# Side-Chain Substitutions in an Antibody Fv Against a Blue Copper Protein

The target was a blue (type 1) copper domain-containing protein from Methanomicrobia.

Target sequence: MVAITLTAEGMAFDTKEITVPAGSPVEMTFENRDTGVPHNFALYRDSSAAEKFFAGEVITGPKTVTYTFTAPSGKGRFFFRCDVHPKMMTGAFVTT

Starting Fv, numbered sequentially along each chain: VH: EVQLVESGGGLVQPGGSLRLSCAASGFTFNSYRIHWVRQAPGKGLEWVARITVVIGYANYADSVKGRFTISADTSKNTAYLQMNSLRAEDTAVYYCAREPVLSPVRGLDYWGQGTLVTVSS VL: DIQMTQSPSSLSASVGDRVTITCRASQDVGKQLAWYQQKPGKAPKLLIYSASRLHSGVPSRFSGSGSGTDFTLTISSLQPEDFATYYCQQYLGGLDTFGQGTKVEIK

This is the structural model for those sequences.
Amino acid sequence: MVAITLTAEGMAFDTKEITVPAGSPVEMTFENRDTGVPHNFALYRDSSAAEKFFAGEVITGPKTVTYTFTAPSGKGRFFFRCDVHPKMMTGAFVTT
Amino acid sequence: EVQLVESGGGLVQPGGSLRLSCAASGFTFNSYRIHWVRQAPGKGLEWVARITVVIGYANYADSVKGRFTISADTSKNTAYLQMNSLRAEDTAVYYCAREPVLSPVRGLDYWGQGTLVTVSS
Amino acid sequence: DIQMTQSPSSLSASVGDRVTITCRASQDVGKQLAWYQQKPGKAPKLLIYSASRLHSGVPSRFSGSGSGTDFTLTISSLQPEDFATYYCQQYLGGLDTFGQGTKVEIK
């Protein structure tokens, strides 16, 4: 179990890259610090968002939720975003 | 070993300016938020500002918004607090403290020893 | 803004006593609450985060509980080094706020 915290604030995530072991179970504490603004975390193979690995429940800030998912099994560089703000709030999810 | 060292405090007249520095070492600076928290003599803690270093996003208490600016220089592992239009009520010990990014640990997990700012005629 | 109110403002206690300090948020902060200890002339130290998680190196006699608006810091058996001022802090929203502090003094 890999435990991490991801925060949304100022219409941005607090990191541009997350690194975890491939295939690892992840427990993500997702903090939305933006009052009145909906955010989530969602994980895709690439920026097309055609292949979804995980999409967290959208929460309206300020609020904190726990997301549980399994990281992609292969080593690689994947795409995460806020589904509510898909162009503005993105990052890389790296499996090792 | 983790270190946060504040500097730049001193005596200043009302309406004046000071720039505080918070020099960080012993940890990955970009993996943290840096906060300023102040404590007036004999009083409690008051949060002032924070910056999420890697993205440069800053947030301020209402009492200092428009007068204070927090910034970070990743090449020097140093955060700054530019304080303008100082008032007597800004007199305090100013601490810098760090908050982890991505870590399950939350809160201000390491604090410097503080620097005194005195605003007086 | 989310206001934090601590109770009591001060208390006197003896070594070995069980001490309870409360913190009330003006709105629901979930578990996004930390506790700090500060001794005179020193910077605060983190004790508890996420309402109930003990920070590394903090003695097990310290514990935290609560969620939402009502939170408690408990010292199960007060030691001489525990005479200090304790602060709660919420970090749910965009603006952090501290409680006004609770001073624990030797009786």

All structures and outcomes were computational predictions, and none was confirmed by experiment.

## 1. Heavy 102, light 92 and 94

With tyrosine in place of heavy Leu102, proline in place of light Leu92 and tyrosine in place of light Gly94, predicted affinity was severely compromised. No reliable pose emerged. In the template (the best design so far), heavy Leu102 paired its backbone with target Thr5 and rested against Thr15, while light Leu92 lay on target Pro62 and Lys63.

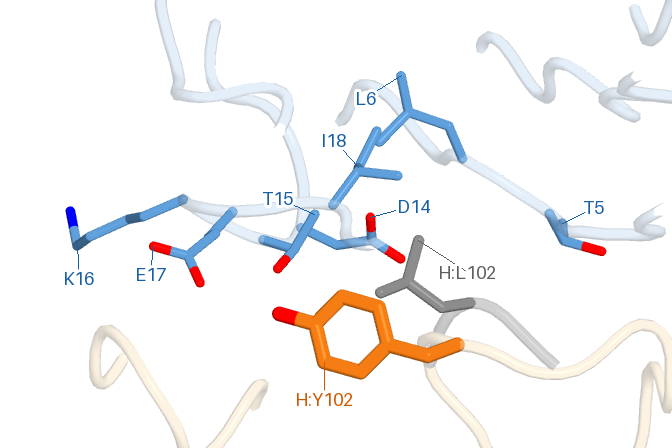
Tyrosine in place of heavy Leu102 near target Thr5 and Thr15, with the old side chain gray, the new orange and the target blue. Each close-up shows one of several predicted models, with close polar atoms joined by dashes; only those that persist from model to model count as bonds in the text.

## 2. Heavy 33 and 102

Carrying asparagine in place of heavy Arg33 and isoleucine in place of heavy Leu102, the Fv was predicted to bind far more weakly, with no dependable pose. Arg33 had formed a salt bridge with target Asp14 and a hydrogen bond with Thr7. Short, neutral asparagine probably could not replace either.

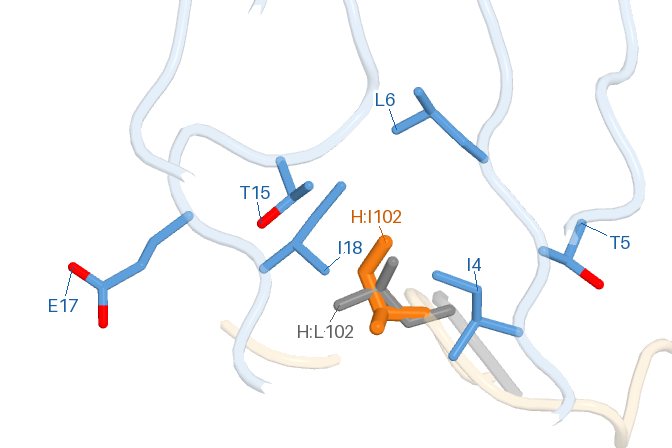
Isoleucine in place of heavy Leu102 near target Thr5 and Thr15.

## 3. Heavy 50 and 106

Versus the template, the mutant with glutamine in place of heavy Arg50 and asparagine in place of heavy Arg106 was modelled as much the weaker binder. Its placement was uncertain. The arginines had paired with target Glu9 and Glu31, respectively, attractions that apparently outweighed repulsion from nearby target Arg33.

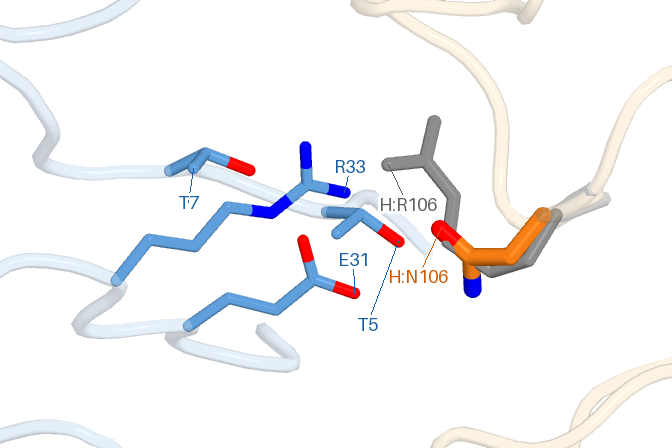
Asparagine in place of heavy Arg106 near target Glu31 and Arg33.

## 4. Heavy 33 and 59

Between the template and a mutant with leucine in place of heavy Arg33 and glutamine in place of heavy Asn59, the better predicted binder was the template, by far. The mutant could not be placed reliably. Asn59 had only grazed target Glu9, making the lost Arg33 salt bridge the likelier cause.

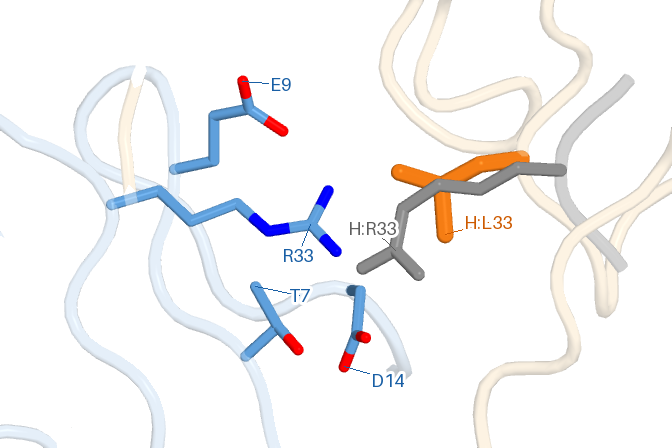
Leucine in place of heavy Arg33 near target Thr7 and Asp14.

## 5. Heavy 57 and 104, light 92

With asparagine in place of heavy Tyr57, aspartate in place of heavy Pro104 and serine in place of light Leu92, computed affinity fell steeply. Packing on target Glu9 and Gly10, on Ala3, and on Pro62 and Lys63, respectively, faded. New hydrogen bonds, from Asn57 to the target Glu9 backbone and light Gly94 to target Arg33, seemingly could not compensate.

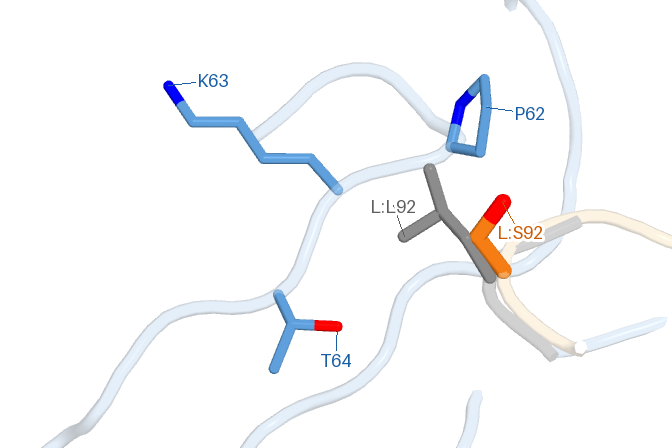
Serine in place of light Leu92 near target Pro62 and Lys63.

## 6. Heavy 102, light 92

Carrying asparagine in place of heavy Leu102 and phenylalanine in place of light Leu92, the Fv was predicted to bind more strongly, and became the template. Asn102 kept a backbone hydrogen bond to target Thr5 and packing on Thr15, while Phe92 covered target Pro62, a surface suited to aromatic rings. Heavy Val54 and Ile55 gained packing on target Lys16 and Ala12, though heavy Arg106 and light Gln32 lost some. Neither substitution could be credited alone.

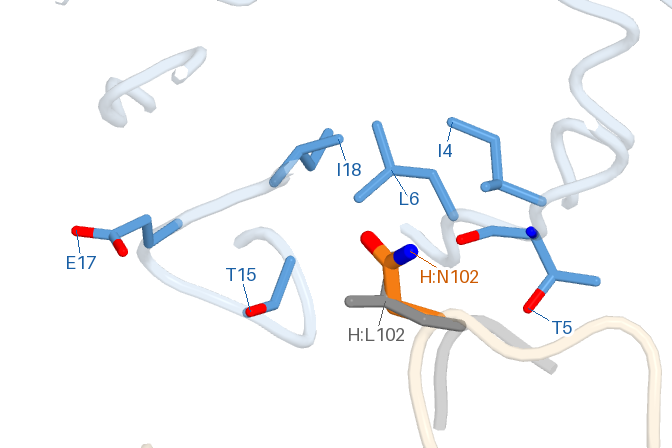
Asparagine in place of heavy Leu102 near target Thr5 and Thr15.

## 7. Heavy 102 and 106

Versus the template, the mutant with threonine in place of heavy Asn102 and asparagine in place of heavy Arg106 was a far weaker predicted binder. Thr102 preserved the contacts with target Thr5 and Thr15, while Asn106 merely brushed Thr5. Target Glu9 traded heavy Arg33 and Thr52 for Arg50, and heavy Ile55 left target Ala12. These shifts did not readily explain so large a loss.

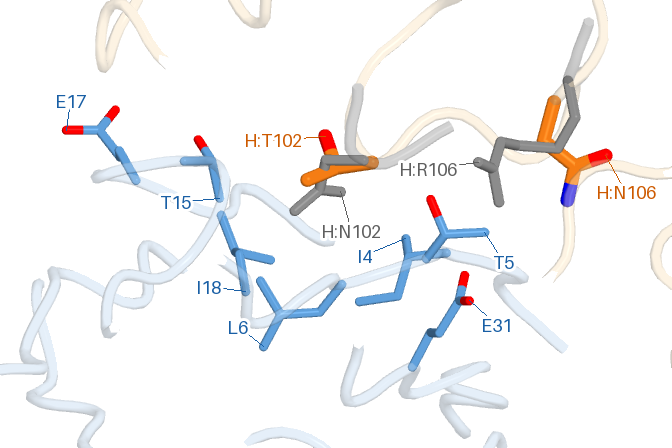
Threonine and asparagine in place of heavy Asn102 and Arg106 near target Thr5, Thr15 and Glu31.

## 8. Light 32 and 94

Between the template and a mutant with alanine in place of light Gln32 and arginine in place of light Gly94, the prediction favored the template. Alanine gave up the hydrogen bond to target Glu31, and Arg94 only skimmed target Thr35 and Arg33, whose like charge may have discouraged it. Heavy Asn102 also lost its backbone bond to target Thr5.

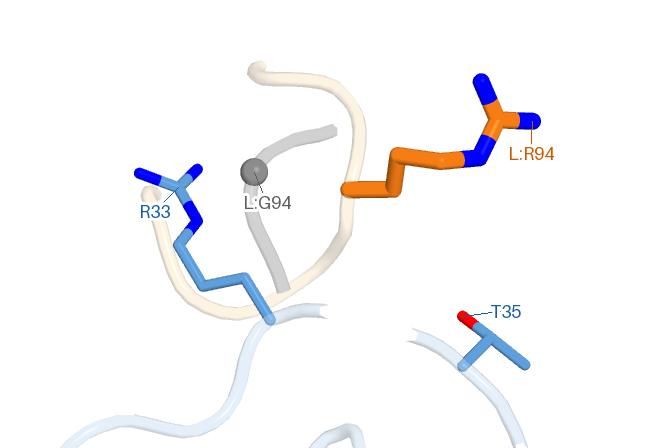
Arginine in place of light Gly94 near target Arg33 and Thr35.

## 9. Heavy 57 and 103

With aspartate in place of heavy Tyr57 and lysine in place of heavy Ser103, predicted affinity dropped sharply and no credible pose remained. Aspartate removed a ring and would bring negative charge toward target Glu9. Lysine may have disturbed the backbone bond between Ser103 and target Thr5.

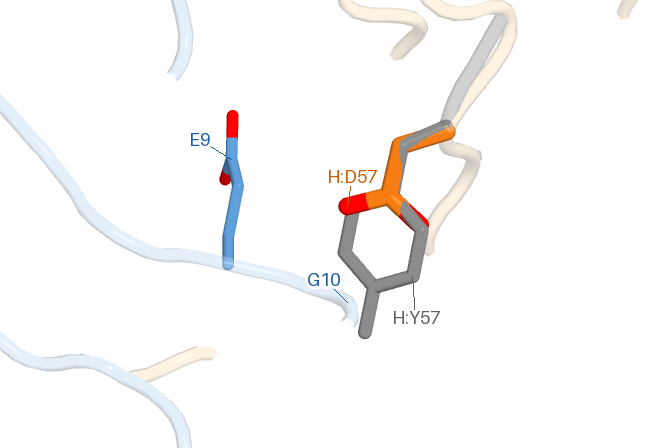
Aspartate in place of heavy Tyr57 near target Glu9 and Gly10.

## 10. Heavy 33 and 50

Carrying isoleucine in place of heavy Arg33 and tyrosine in place of heavy Arg50, the Fv was expected to bind much more weakly. It adopted a different pose, with both new residues against target Lys87. Arg33 had bridged target Glu9 and Asp14, so positive charge probably helped fix the original orientation.

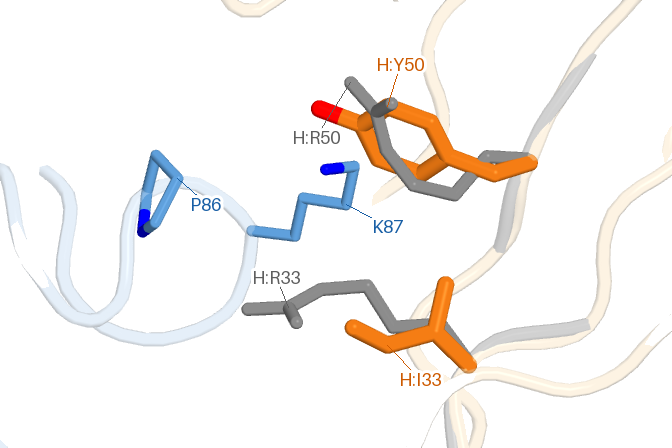
Isoleucine and tyrosine in place of heavy Arg33 and Arg50 near target Pro86 and Lys87.

## 11. Heavy 55, light 32

Versus the template, the mutant with asparagine in place of heavy Ile55 and histidine in place of light Gln32 was the weaker predicted binder. Asn55 exchanged packing on target Ala12 for a hydrogen bond to the Phe13 backbone, and His32 switched from target Glu31 to Thr64. New polar contacts must offset the cost of shedding water, and these perhaps did not.

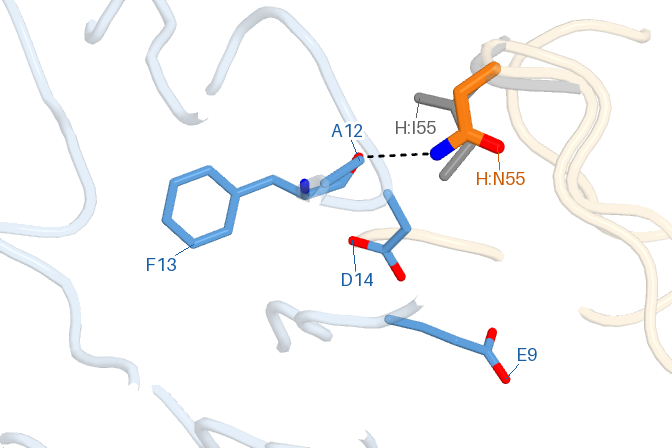
Asparagine in place of heavy Ile55 near target Ala12 and Phe13.

## 12. Heavy 55, light 91

Between the template and a mutant with phenylalanine in place of heavy Ile55 and leucine in place of light Tyr91, the template was by far the better modelled binder. No trustworthy pose was found. Phenylalanine may have been too bulky beside target Ala12, although Tyr91, despite only slight contact with target Glu31 and Arg33, might have supported its loop.

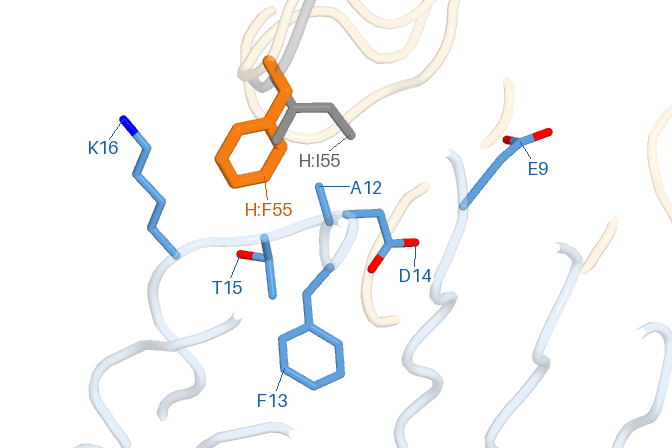
Phenylalanine in place of heavy Ile55 near target Ala12 and Asp14.

## 13. Heavy 103, light 30

With threonine in place of heavy Ser103 and glutamate in place of light Gly30, predicted affinity improved, and both were carried forward. Thr103 retained the backbone bond to target Thr5. Where glycine had made no lasting contact, Glu30 hydrogen-bonded to target Thr64, including its backbone. This plausibly outweighed packing lost by heavy Arg33 and Val54, though the substitutions were not tested separately.

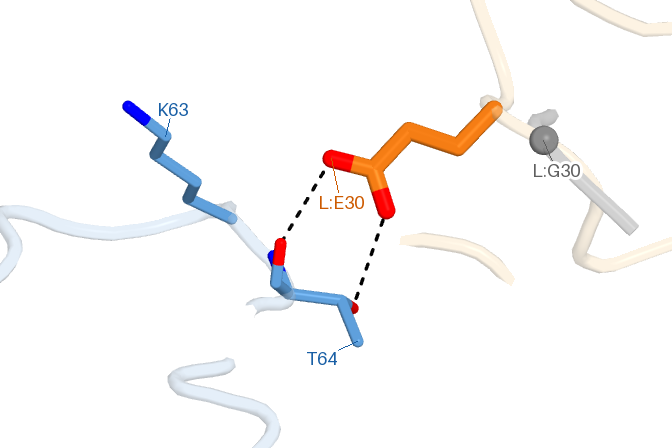
Glutamate in place of light Gly30 near target Lys63 and Thr64.

## 14. Heavy 101, 104 and 106

Carrying isoleucine in place of heavy Val101 and leucines in place of heavy Pro104 and Arg106, the Fv was predicted to bind far more weakly, without a settled pose. Val101 and Pro104 had packed on target Asp14 and Ala3, and Arg106 had paired with Glu31. Added bulk, lost proline rigidity or lost charge could each have unsettled CDR-H3.

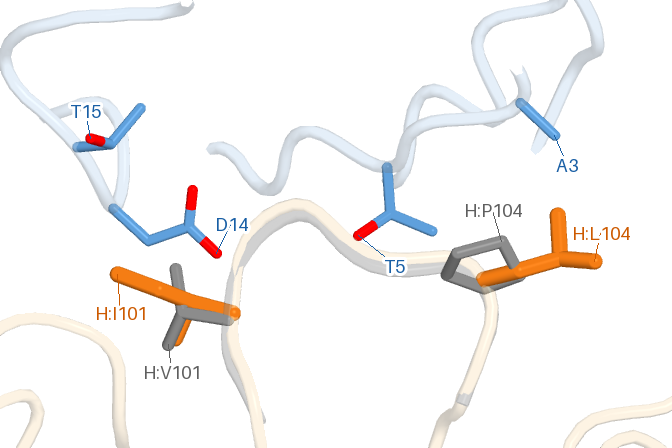
Isoleucine and leucine in place of heavy Val101 and Pro104 near target Asp14 and Ala3.

## 15. Heavy 33 and 57, light 30

Versus the template, the mutant with glutamine in place of heavy Arg33, phenylalanine in place of heavy Tyr57 and glutamine in place of light Glu30 was a much weaker predicted binder. Its pose was unresolved. Phenylalanine preserved the ring that had covered target Glu9 and Gly10, so suspicion fell on the charges removed opposite target Asp14 and Thr64.

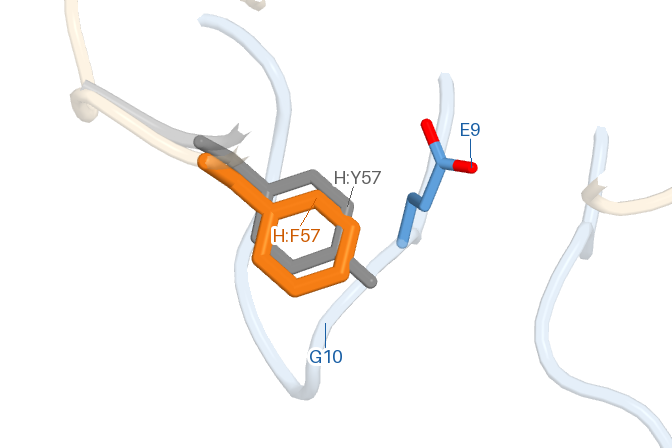
Phenylalanine in place of heavy Tyr57 near target Glu9 and Gly10.

## 16. Heavy 57 and 102, light 94

Between the template and a mutant with phenylalanine in place of heavy Tyr57, leucine in place of heavy Asn102 and glutamate in place of light Gly94, the better predicted binder was the mutant. It became the template. Phe57 still packed on target Glu9 and Gly10, suggesting the hydroxyl was dispensable. Leu102 surrendered asparagine's hydrogen bonds to target Asp14 and Thr15 but paired its backbone with Thr5. Glu94 added hydrogen bonds to target Thr35, while heavy Ile55 gained packing on target Asp14 and Lys16. Individual contributions remained unknown.

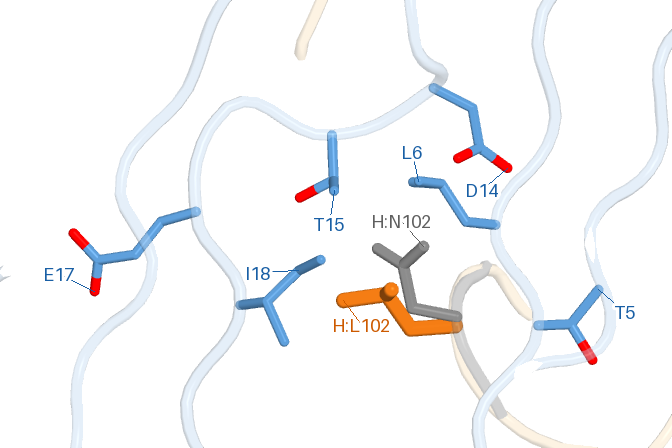
Leucine in place of heavy Asn102 near target Thr5, Asp14 and Thr15.

## 17. Light 30 and 96

With methionine in place of light Glu30 and threonine in place of light Asp96, computed affinity was severely compromised, leaving no convincing pose. Methionine could hardly reproduce the hydrogen bonds to target Thr64, nor threonine the salt bridge to target Arg33.

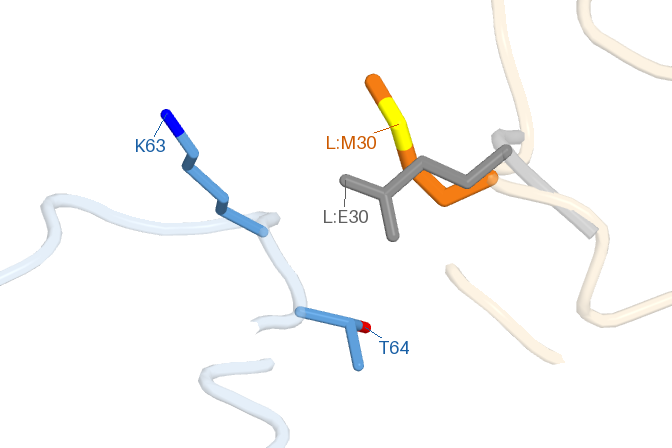
Methionine in place of light Glu30 near target Lys63 and Thr64.

## What the target favored

Mutant 16 was the best design, with a confidently modelled interface and far stronger predicted binding than the start. It retained heavy Phe57 and Thr103 and light Glu30, Phe92 and Glu94.

Final sequence: VH: EVQLVESGGGLVQPGGSLRLSCAASGFTFNSYRIHWVRQAPGKGLEWVARITVVIGFANYADSVKGRFTISADTSKNTAYLQMNSLRAEDTAVYYCAREPVLTPVRGLDYWGQGTLVTVSS VL: DIQMTQSPSSLSASVGDRVTITCRASQDVEKQLAWYQQKPGKAPKLLIYSASRLHSGVPSRFSGSGSGTDFTLTISSLQPEDFATYYCQQYFGELDTFGQGTKVEIK

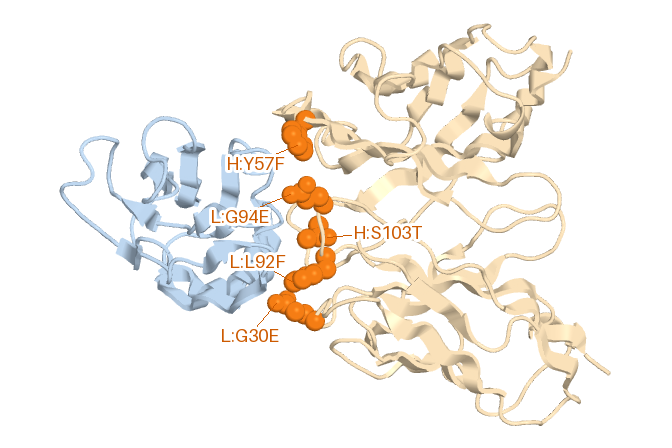
The final complex, with the target pale blue, the Fv pale orange and side chains differing from the start as orange spheres.

Because substitutions came in groups, these preferences remained inferences. The predictions favored arginines at heavy 33, 50 and 106, facing target Asp14, Glu9 and Glu31. On the light chain they favored carboxylates at 30, 94 and 96, facing target Thr64, Thr35 and Arg33, and glutamine at 32.

Along the target's Thr5 strand, backbone bonding went with leucine or asparagine at heavy 102 and serine or threonine at 103, flanked by Val101 and Pro104. Packing favored isoleucine at heavy 55, a ring at heavy 57 over target Glu9 and Gly10, and phenylalanine at light 92 over target Pro62.

The predictions argued against neutralizing those charges, placing aromatic or beta-branched residues at heavy 102, introducing like charges beside target Glu9 or Arg33, and trading packing side chains for small polar ones at heavy 55, 57 and 104 or light 92.